Engineer: The site on this archaeal TATA-box-binding protein is a sheet where greasy side chains lie among polar ones, flanked by loops bearing phenylalanine and proline. How does a minibinder cover the nonpolar surface without stranding the polar groups?

The target is: MSKVKPIIQIENVVVSVTLNQSLDLMSVVKALPDTVEYEPEQFPGLIFRLKKPKTATLIFNSGRMVCTGAKSEDLAIKAVKRVIRELKRSGIVLIGKPEIKIQNIVASANMGGRIDLEKAVFTLGRTMYEPEQFPGLIYRMDDPKVVILLFASGKLVCTGAKREEEVKQAVYKLQKKLEEEGLITYG

The starting binder, 66 residues long, is: MLFKYLKKASEAKDEKEVEKVKSEIKKEYIKKSKDLEDAKEFQDNGIALATMLTLLRIVYEFFANQ

The two are predicted to dock like this:
Amino acid sequence: MSKVKPIIQIENVVVSVTLNQSLDLMSVVKALPDTVEYEPEQFPGLIFRLKKPKTATLIFNSGRMVCTGAKSEDLAIKAVKRVIRELKRSGIVLIGKPEIKIQNIVASANMGGRIDLEKAVFTLGRTMYEPEQFPGLIYRMDDPKVVILLFASGKLVCTGAKREEEVKQAVYKLQKKLEEEGLITYG
Amino acid sequence: MLFKYLKKASEAKDEKEVEKVKSEIKKEYIKKSKDLEDAKEFQDNGIALATMLTLLRIVYEFFANQ
Repeated sequence: MSKVKPIIQIENVVVSVTLNQSLDLMSVVKALPDTVEYEPEQFPGLIFRLKKPKTATLIFNSGRMVCTGAKSEDLAIKAVKRVIRELKRSGIVLIGKPEIKIQNIVASANMGGRIDLEKAVFTLGRTMYEPEQFPGLIYRMDDPKVVILLFASGKLVCTGAKREEEVKQAVYKLQKKLEEEGLITYG
Repeated sequence: MLFKYLKKASEAKDEKEVEKVKSEIKKEYIKKSKDLEDAKEFQDNGIALATMLTLLRIVYEFFANQ
């Protein structure tokens, strides 16, 4: 069991919403002119911004939405529910129940030690490391199913998780493997 | 595509250079979105965009303080 605890931060939670109905985006912009940006000749999506939590939600006329910027699952769900409430206040009548899904959680972590990427590429399996192209080792973990960008500094990015617990599981699993194989050096 | 942009982020000297990379990615997704007819594909492209912009920021931050 490792004596060094990685520092893990949730950096972004991306949520999708499916309303299963067409939306009149021009009516939304008329109702909420200070909150939304909509230039359909430049981009087909309406941009709905919240200040707290600070988020941006892309809303398409199909009723599909993508919310980004929240730093936790709880805040992400609260943000999309707030956006839906504001759409209803703008005059949209919802036909059914919105389908809300956490699609991706991106996190960063610091393992607290330096990592021998040259050896790690052969030891971890399912890796790509071409330092002339990108200084990070790309590691595809199967369980939990995530992709990790691992750097020699001991810093990493974890993406592809759908629950915050999966981020913790992935980081701790990687730490254990690196320690067992003698690939990380603590200072 | 992913490596190209992440490499640029790791080499960026300041936030202005990162914003140029972000702008390139945004323009590419906007152009691609104009050709799409499938509503699910619009949504999926948006999820990918949000993810990529996040990865760029994190990678830049990792190297900017080194």

Analyst: We can take the binder's substitutions step by step, comparing each variant with the best design so far. All structures and binding outcomes here are predicted, not measured.

Engineer: What does K7E+Q43L do?

Analyst: Binder K7, in helix 1, hydrogen-bonds to the target's E132 backbone and touches Q133. Binder Q43, in helix 3, bonds to target R64 and the V17 and M65 backbones. The calculation strongly disfavors the pair. No reliable bound arrangement emerges, and neither substitution can be blamed alone.

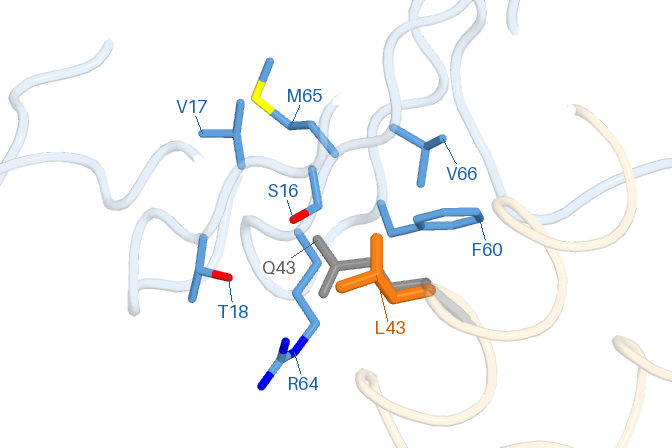
Q43L is overlaid on the earlier pose, with the old side chain gray, the new one orange, and target residues including V17, R64 and M65 blue. In every panel, a dashed line is a polar contact in that particular model; some don't hold up in repeat predictions, and the text doesn't count them.

Engineer: And K7R alone, at that contact with target E132 and Q133?

Analyst: The calculation has no real preference, so lysine stays. Arginine adds a hydrogen bond to the target's Q133 backbone without evident benefit.

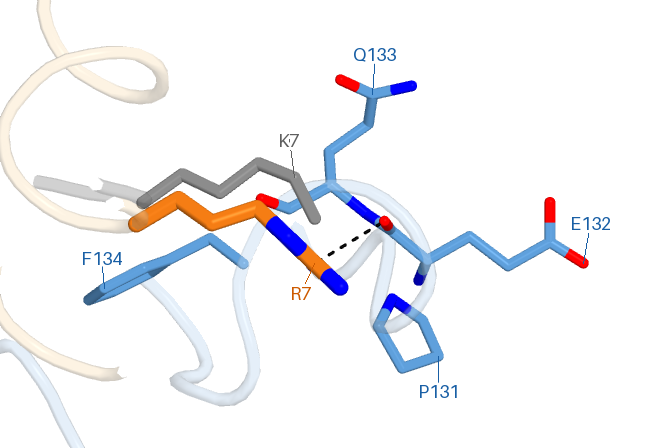
K7R is shown with target E132, Q133 and F134.

Engineer: What about A50F?

Analyst: This helix 3 alanine rests against target V14 and T68. Phenylalanine is favored by the calculation and carried forward. It keeps both contacts and reaches target L58 and V66, probably filling nonpolar space that a methyl group leaves empty.

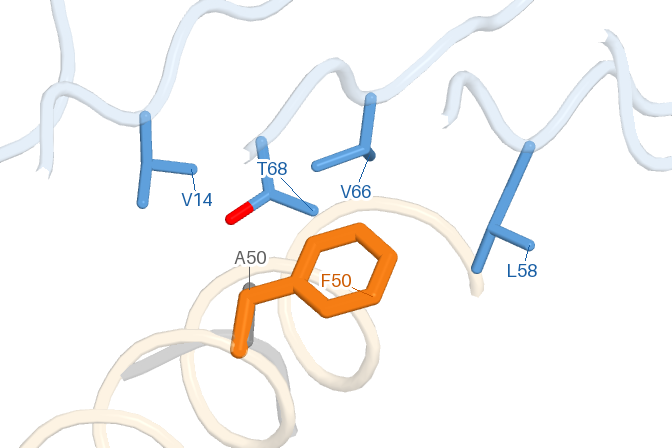
A50F is shown with target V14, L58, V66 and T68.

Engineer: How does K7H+A39E fare?

Analyst: Binder K7 meets target E132 and Q133, while A39, in helix 3, grazes target S62 and R64. This step is heavily disfavored. The binder cannot be placed with confidence, so no contacts are available to explain why.

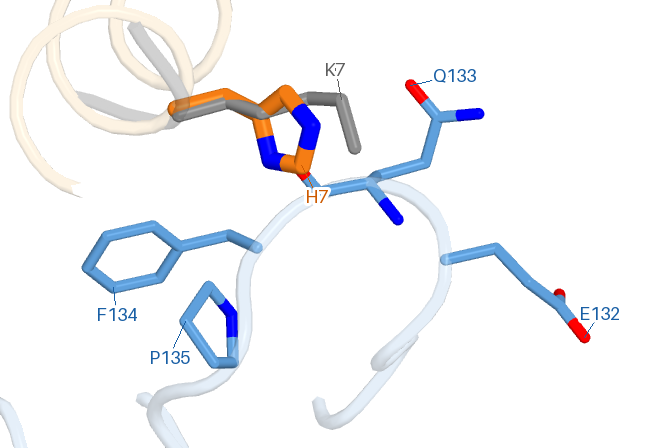
K7H is overlaid on the earlier pose beside target E132 and Q133.

Engineer: Suppose K7Y replaces the lysine that bonds to target E132.

Analyst: The result is essentially unchanged, and lysine remains. Tyrosine gives up the bond and lies against target Q133 and P135, suggesting that this bond is dispensable.

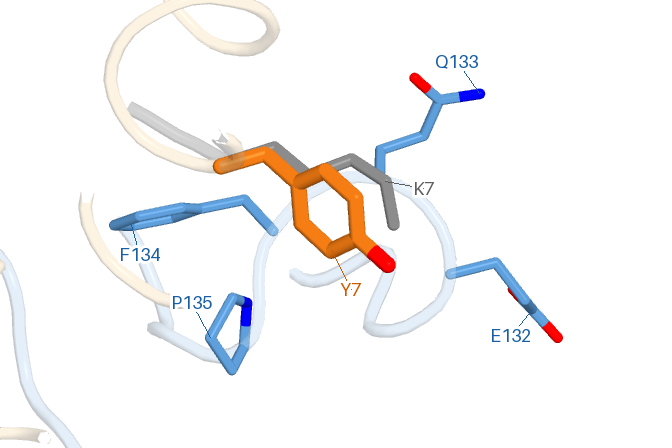
K7Y appears beside target E132, Q133 and P135.

Engineer: What happens with I47K?

Analyst: Binder I47, in helix 3, sits against target V14, V66 and Q103. The calculation disfavors lysine by a wide margin. It touches the same residues, so the likely cost is burying a charge against two valines.

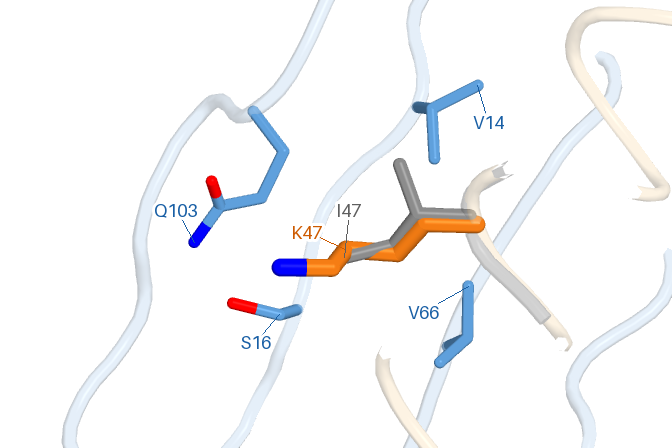
I47K is drawn with target V14, V66 and Q103.

Engineer: And Q43V?

Analyst: Besides making its hydrogen bonds, the glutamine now nestles against target S16, R64 and V66. Valine is disfavored. It retains only nonbonded contact with target R64, and the loss of the amide's hydrogen bonds is the probable cause.

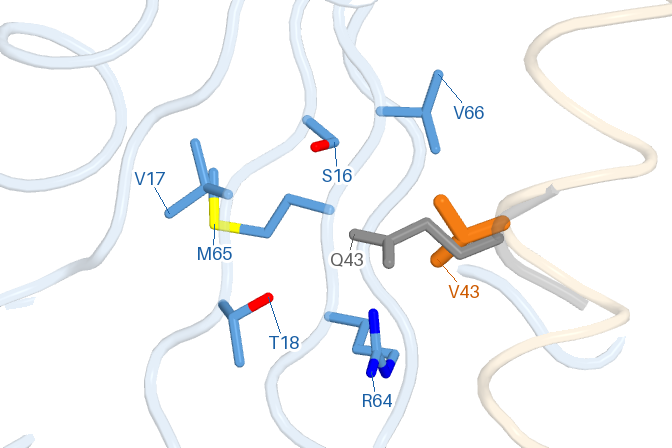
Q43V is drawn with target V17, R64 and M65.

Engineer: Q43F puts a larger side chain into that same network. What follows?

Analyst: It is strongly disfavored by the calculation, with no dependable pose. Bulk apparently cannot stand in for glutamine's hydrogen bonds, and the ring may also be hard to fit.

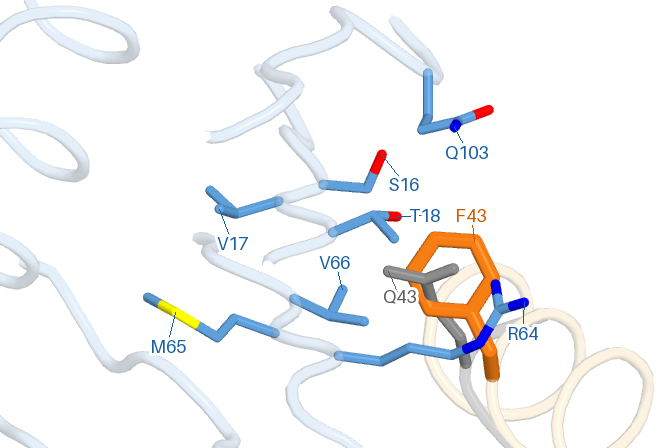
Q43F is overlaid on the earlier pose near target V17, R64 and M65.

Engineer: What about I30P+Q66H?

Analyst: Binder I30, in helix 2, brushes target Q42 and F43, and the binder's terminal Q66 has no lasting target contact. The calculation disfavors this step. Neither new residue engages the target, and contacts elsewhere disappear, including binder F50 with target V14. Proline may disturb the helix, though its effect is not isolated.

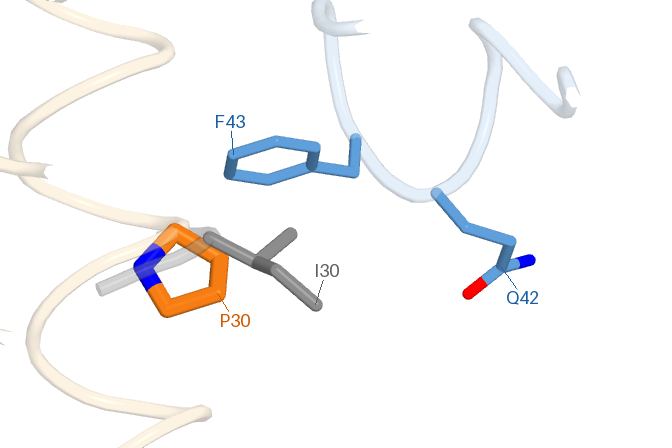
I30P appears with target Q42 and F43.

Engineer: How about I58H?

Analyst: This helix 3 isoleucine lies against target E11 and V157. Histidine is sharply disfavored. Only the contact with target E11 survives, suggesting that a flat, polar ring covers the valine poorly.

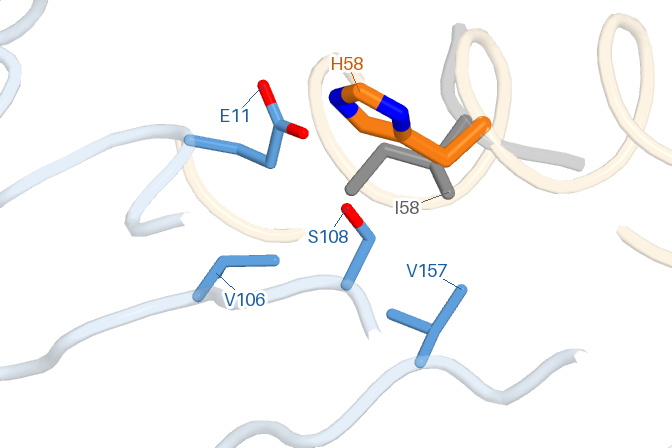
I58H appears with target E11 and V157.

Engineer: And F50D, where the ring covers target V14, L58, V66 and T68?

Analyst: The calculation strongly disfavors it. Aspartate hydrogen-bonds to target N12 and T68 but abandons the three hydrophobic residues. The new bonds probably cannot repay the lost packing and the cost of taking a carboxylate out of water.

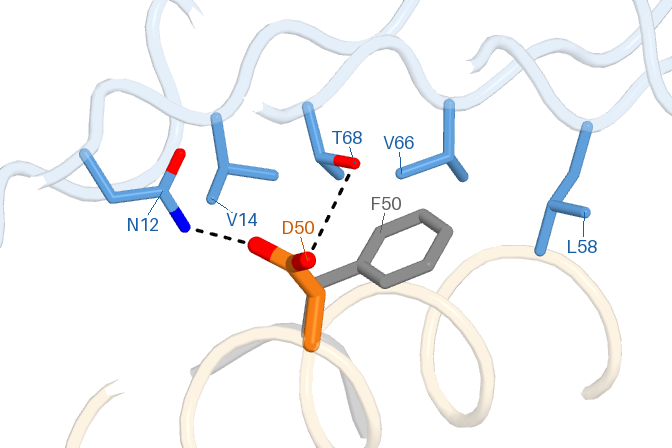
F50D is shown among target N12, V14, L58, V66 and T68.

Engineer: What does I47L+L55T give?

Analyst: Binder I47 touches target V14, V66 and Q103, while L55, further along helix 3, touches target T159. Together the substitutions are disfavored. The new leucine misses target V66, and threonine only skims target V106, L149 and V157. Looser packing at either position could be responsible.

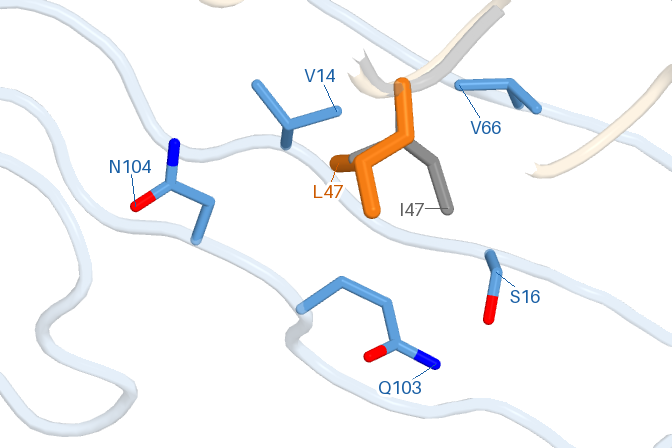
I47L is shown among target V14, V66 and Q103.

Engineer: What if F50L puts leucine on the ring's four-residue patch?

Analyst: That is disfavored by the calculation, so phenylalanine stays. Leucine reaches target L58, V66 and T68 but not V14, and binder Y29 and Q43 also lose contacts. The larger ring seems to fill this space better.

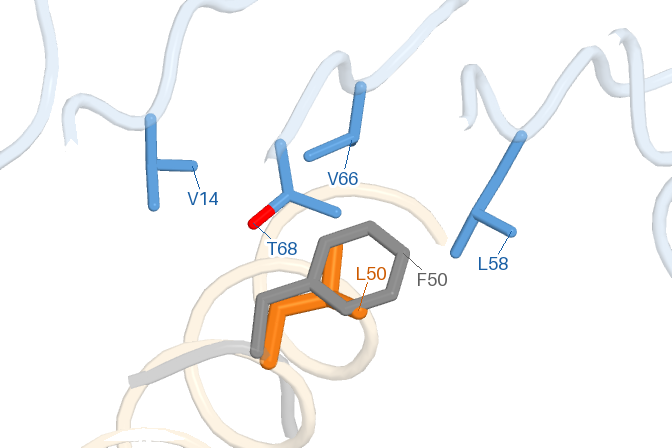
F50L is drawn against target V14, L58, V66 and T68.

Engineer: And F42K?

Analyst: Binder F42, in helix 3, leans on target P44 and F60. The calculation favors lysine, which joins A50F in the best design so far. It makes only glancing contact with target F60, and a few contacts vanish elsewhere, so the contacts do not explain the gain.

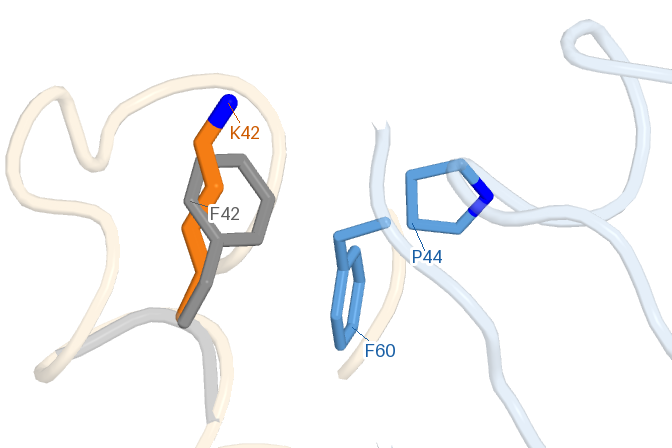
F42K is drawn beside target P44 and F60.

Engineer: How does S33M+L55I compare?

Analyst: At this point binder S33, in helix 2, just brushes target P44, and binder L55 lightly touches target V106, V157 and T159. The pair is favored by the calculation and kept. Methionine settles against target F43, P44 and F60, and isoleucine against target V157 and T159. Binder K34 also gains a hydrogen bond to the target's E41 backbone. Fuller packing is a plausible reason, but neither substitution can take the credit alone.

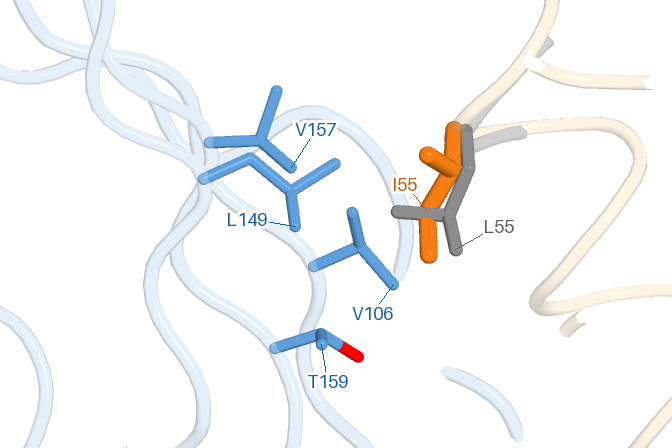
L55I is shown with target V106, V157 and T159.

Engineer: What about K34N?

Analyst: Along with that bond, this helix 2 lysine contacts target Q42 and P44. The calculation rates the variant about level, so lysine stays. Asparagine merely grazes target P44, which suggests that the lysine's contacts contribute little.

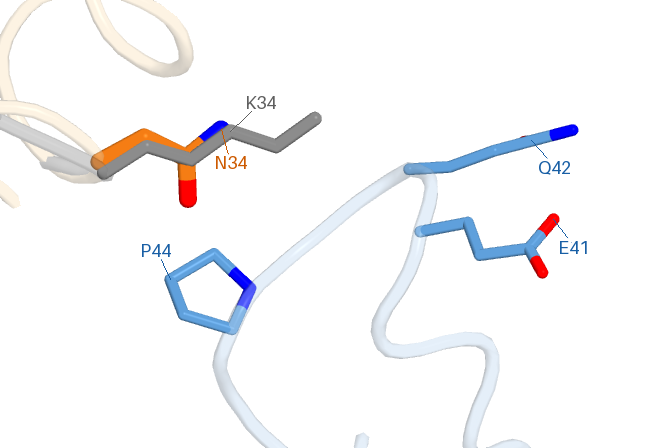
K34N is shown with target E41, Q42 and P44.

Engineer: Which design comes out best overall?

Analyst: The one carrying S33M+F42K+A50F+L55I. The calculation strongly favors it over the start, and its interface is predicted with confidence.

Its sequence is: MLFKYLKKASEAKDEKEVEKVKSEIKKEYIKKMKDLEDAKEKQDNGIALFTMLTILRIVYEFFANQ

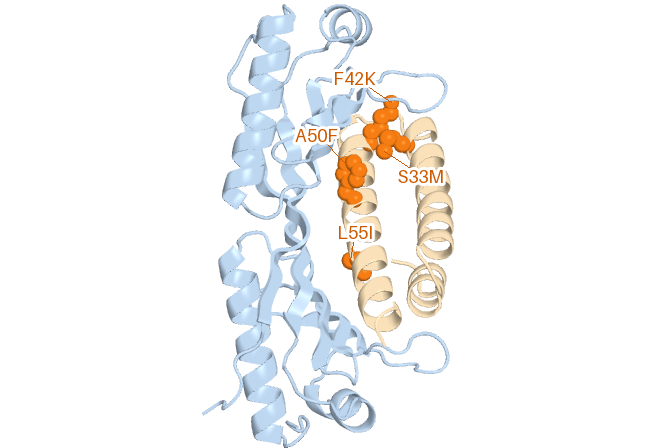
The whole final complex has the target pale blue, the binder pale orange, and the side chains that differ from the start as orange spheres.

Engineer: So what does this target want from a binder?

Analyst: The predictions favor helix 3 lying across the sheet with well-fitted hydrophobic side chains: I47 on target V14 and V66, an aromatic F50 on target L58, V66 and T68, and I58 on target V157. They also favor glutamine at binder position 43, hydrogen-bonded to target R64 and the nearby backbone. Binder M33 and I55 are favored as a pair, and lysine over phenylalanine at 42, for unclear reasons.

In the model, binder T51 and T54 bond to target N104 and N12, while binder F3, L6, V59, F62 and F63 cover the region around target F134 and F151, though no step tests them. Binder position 7 tolerates arginine or tyrosine, and 34 tolerates asparagine. The predictions argue against charged or polar replacements at 47, 50 and 58, against hydrophobic ones at 43 and, less certainly, against proline in helix 2.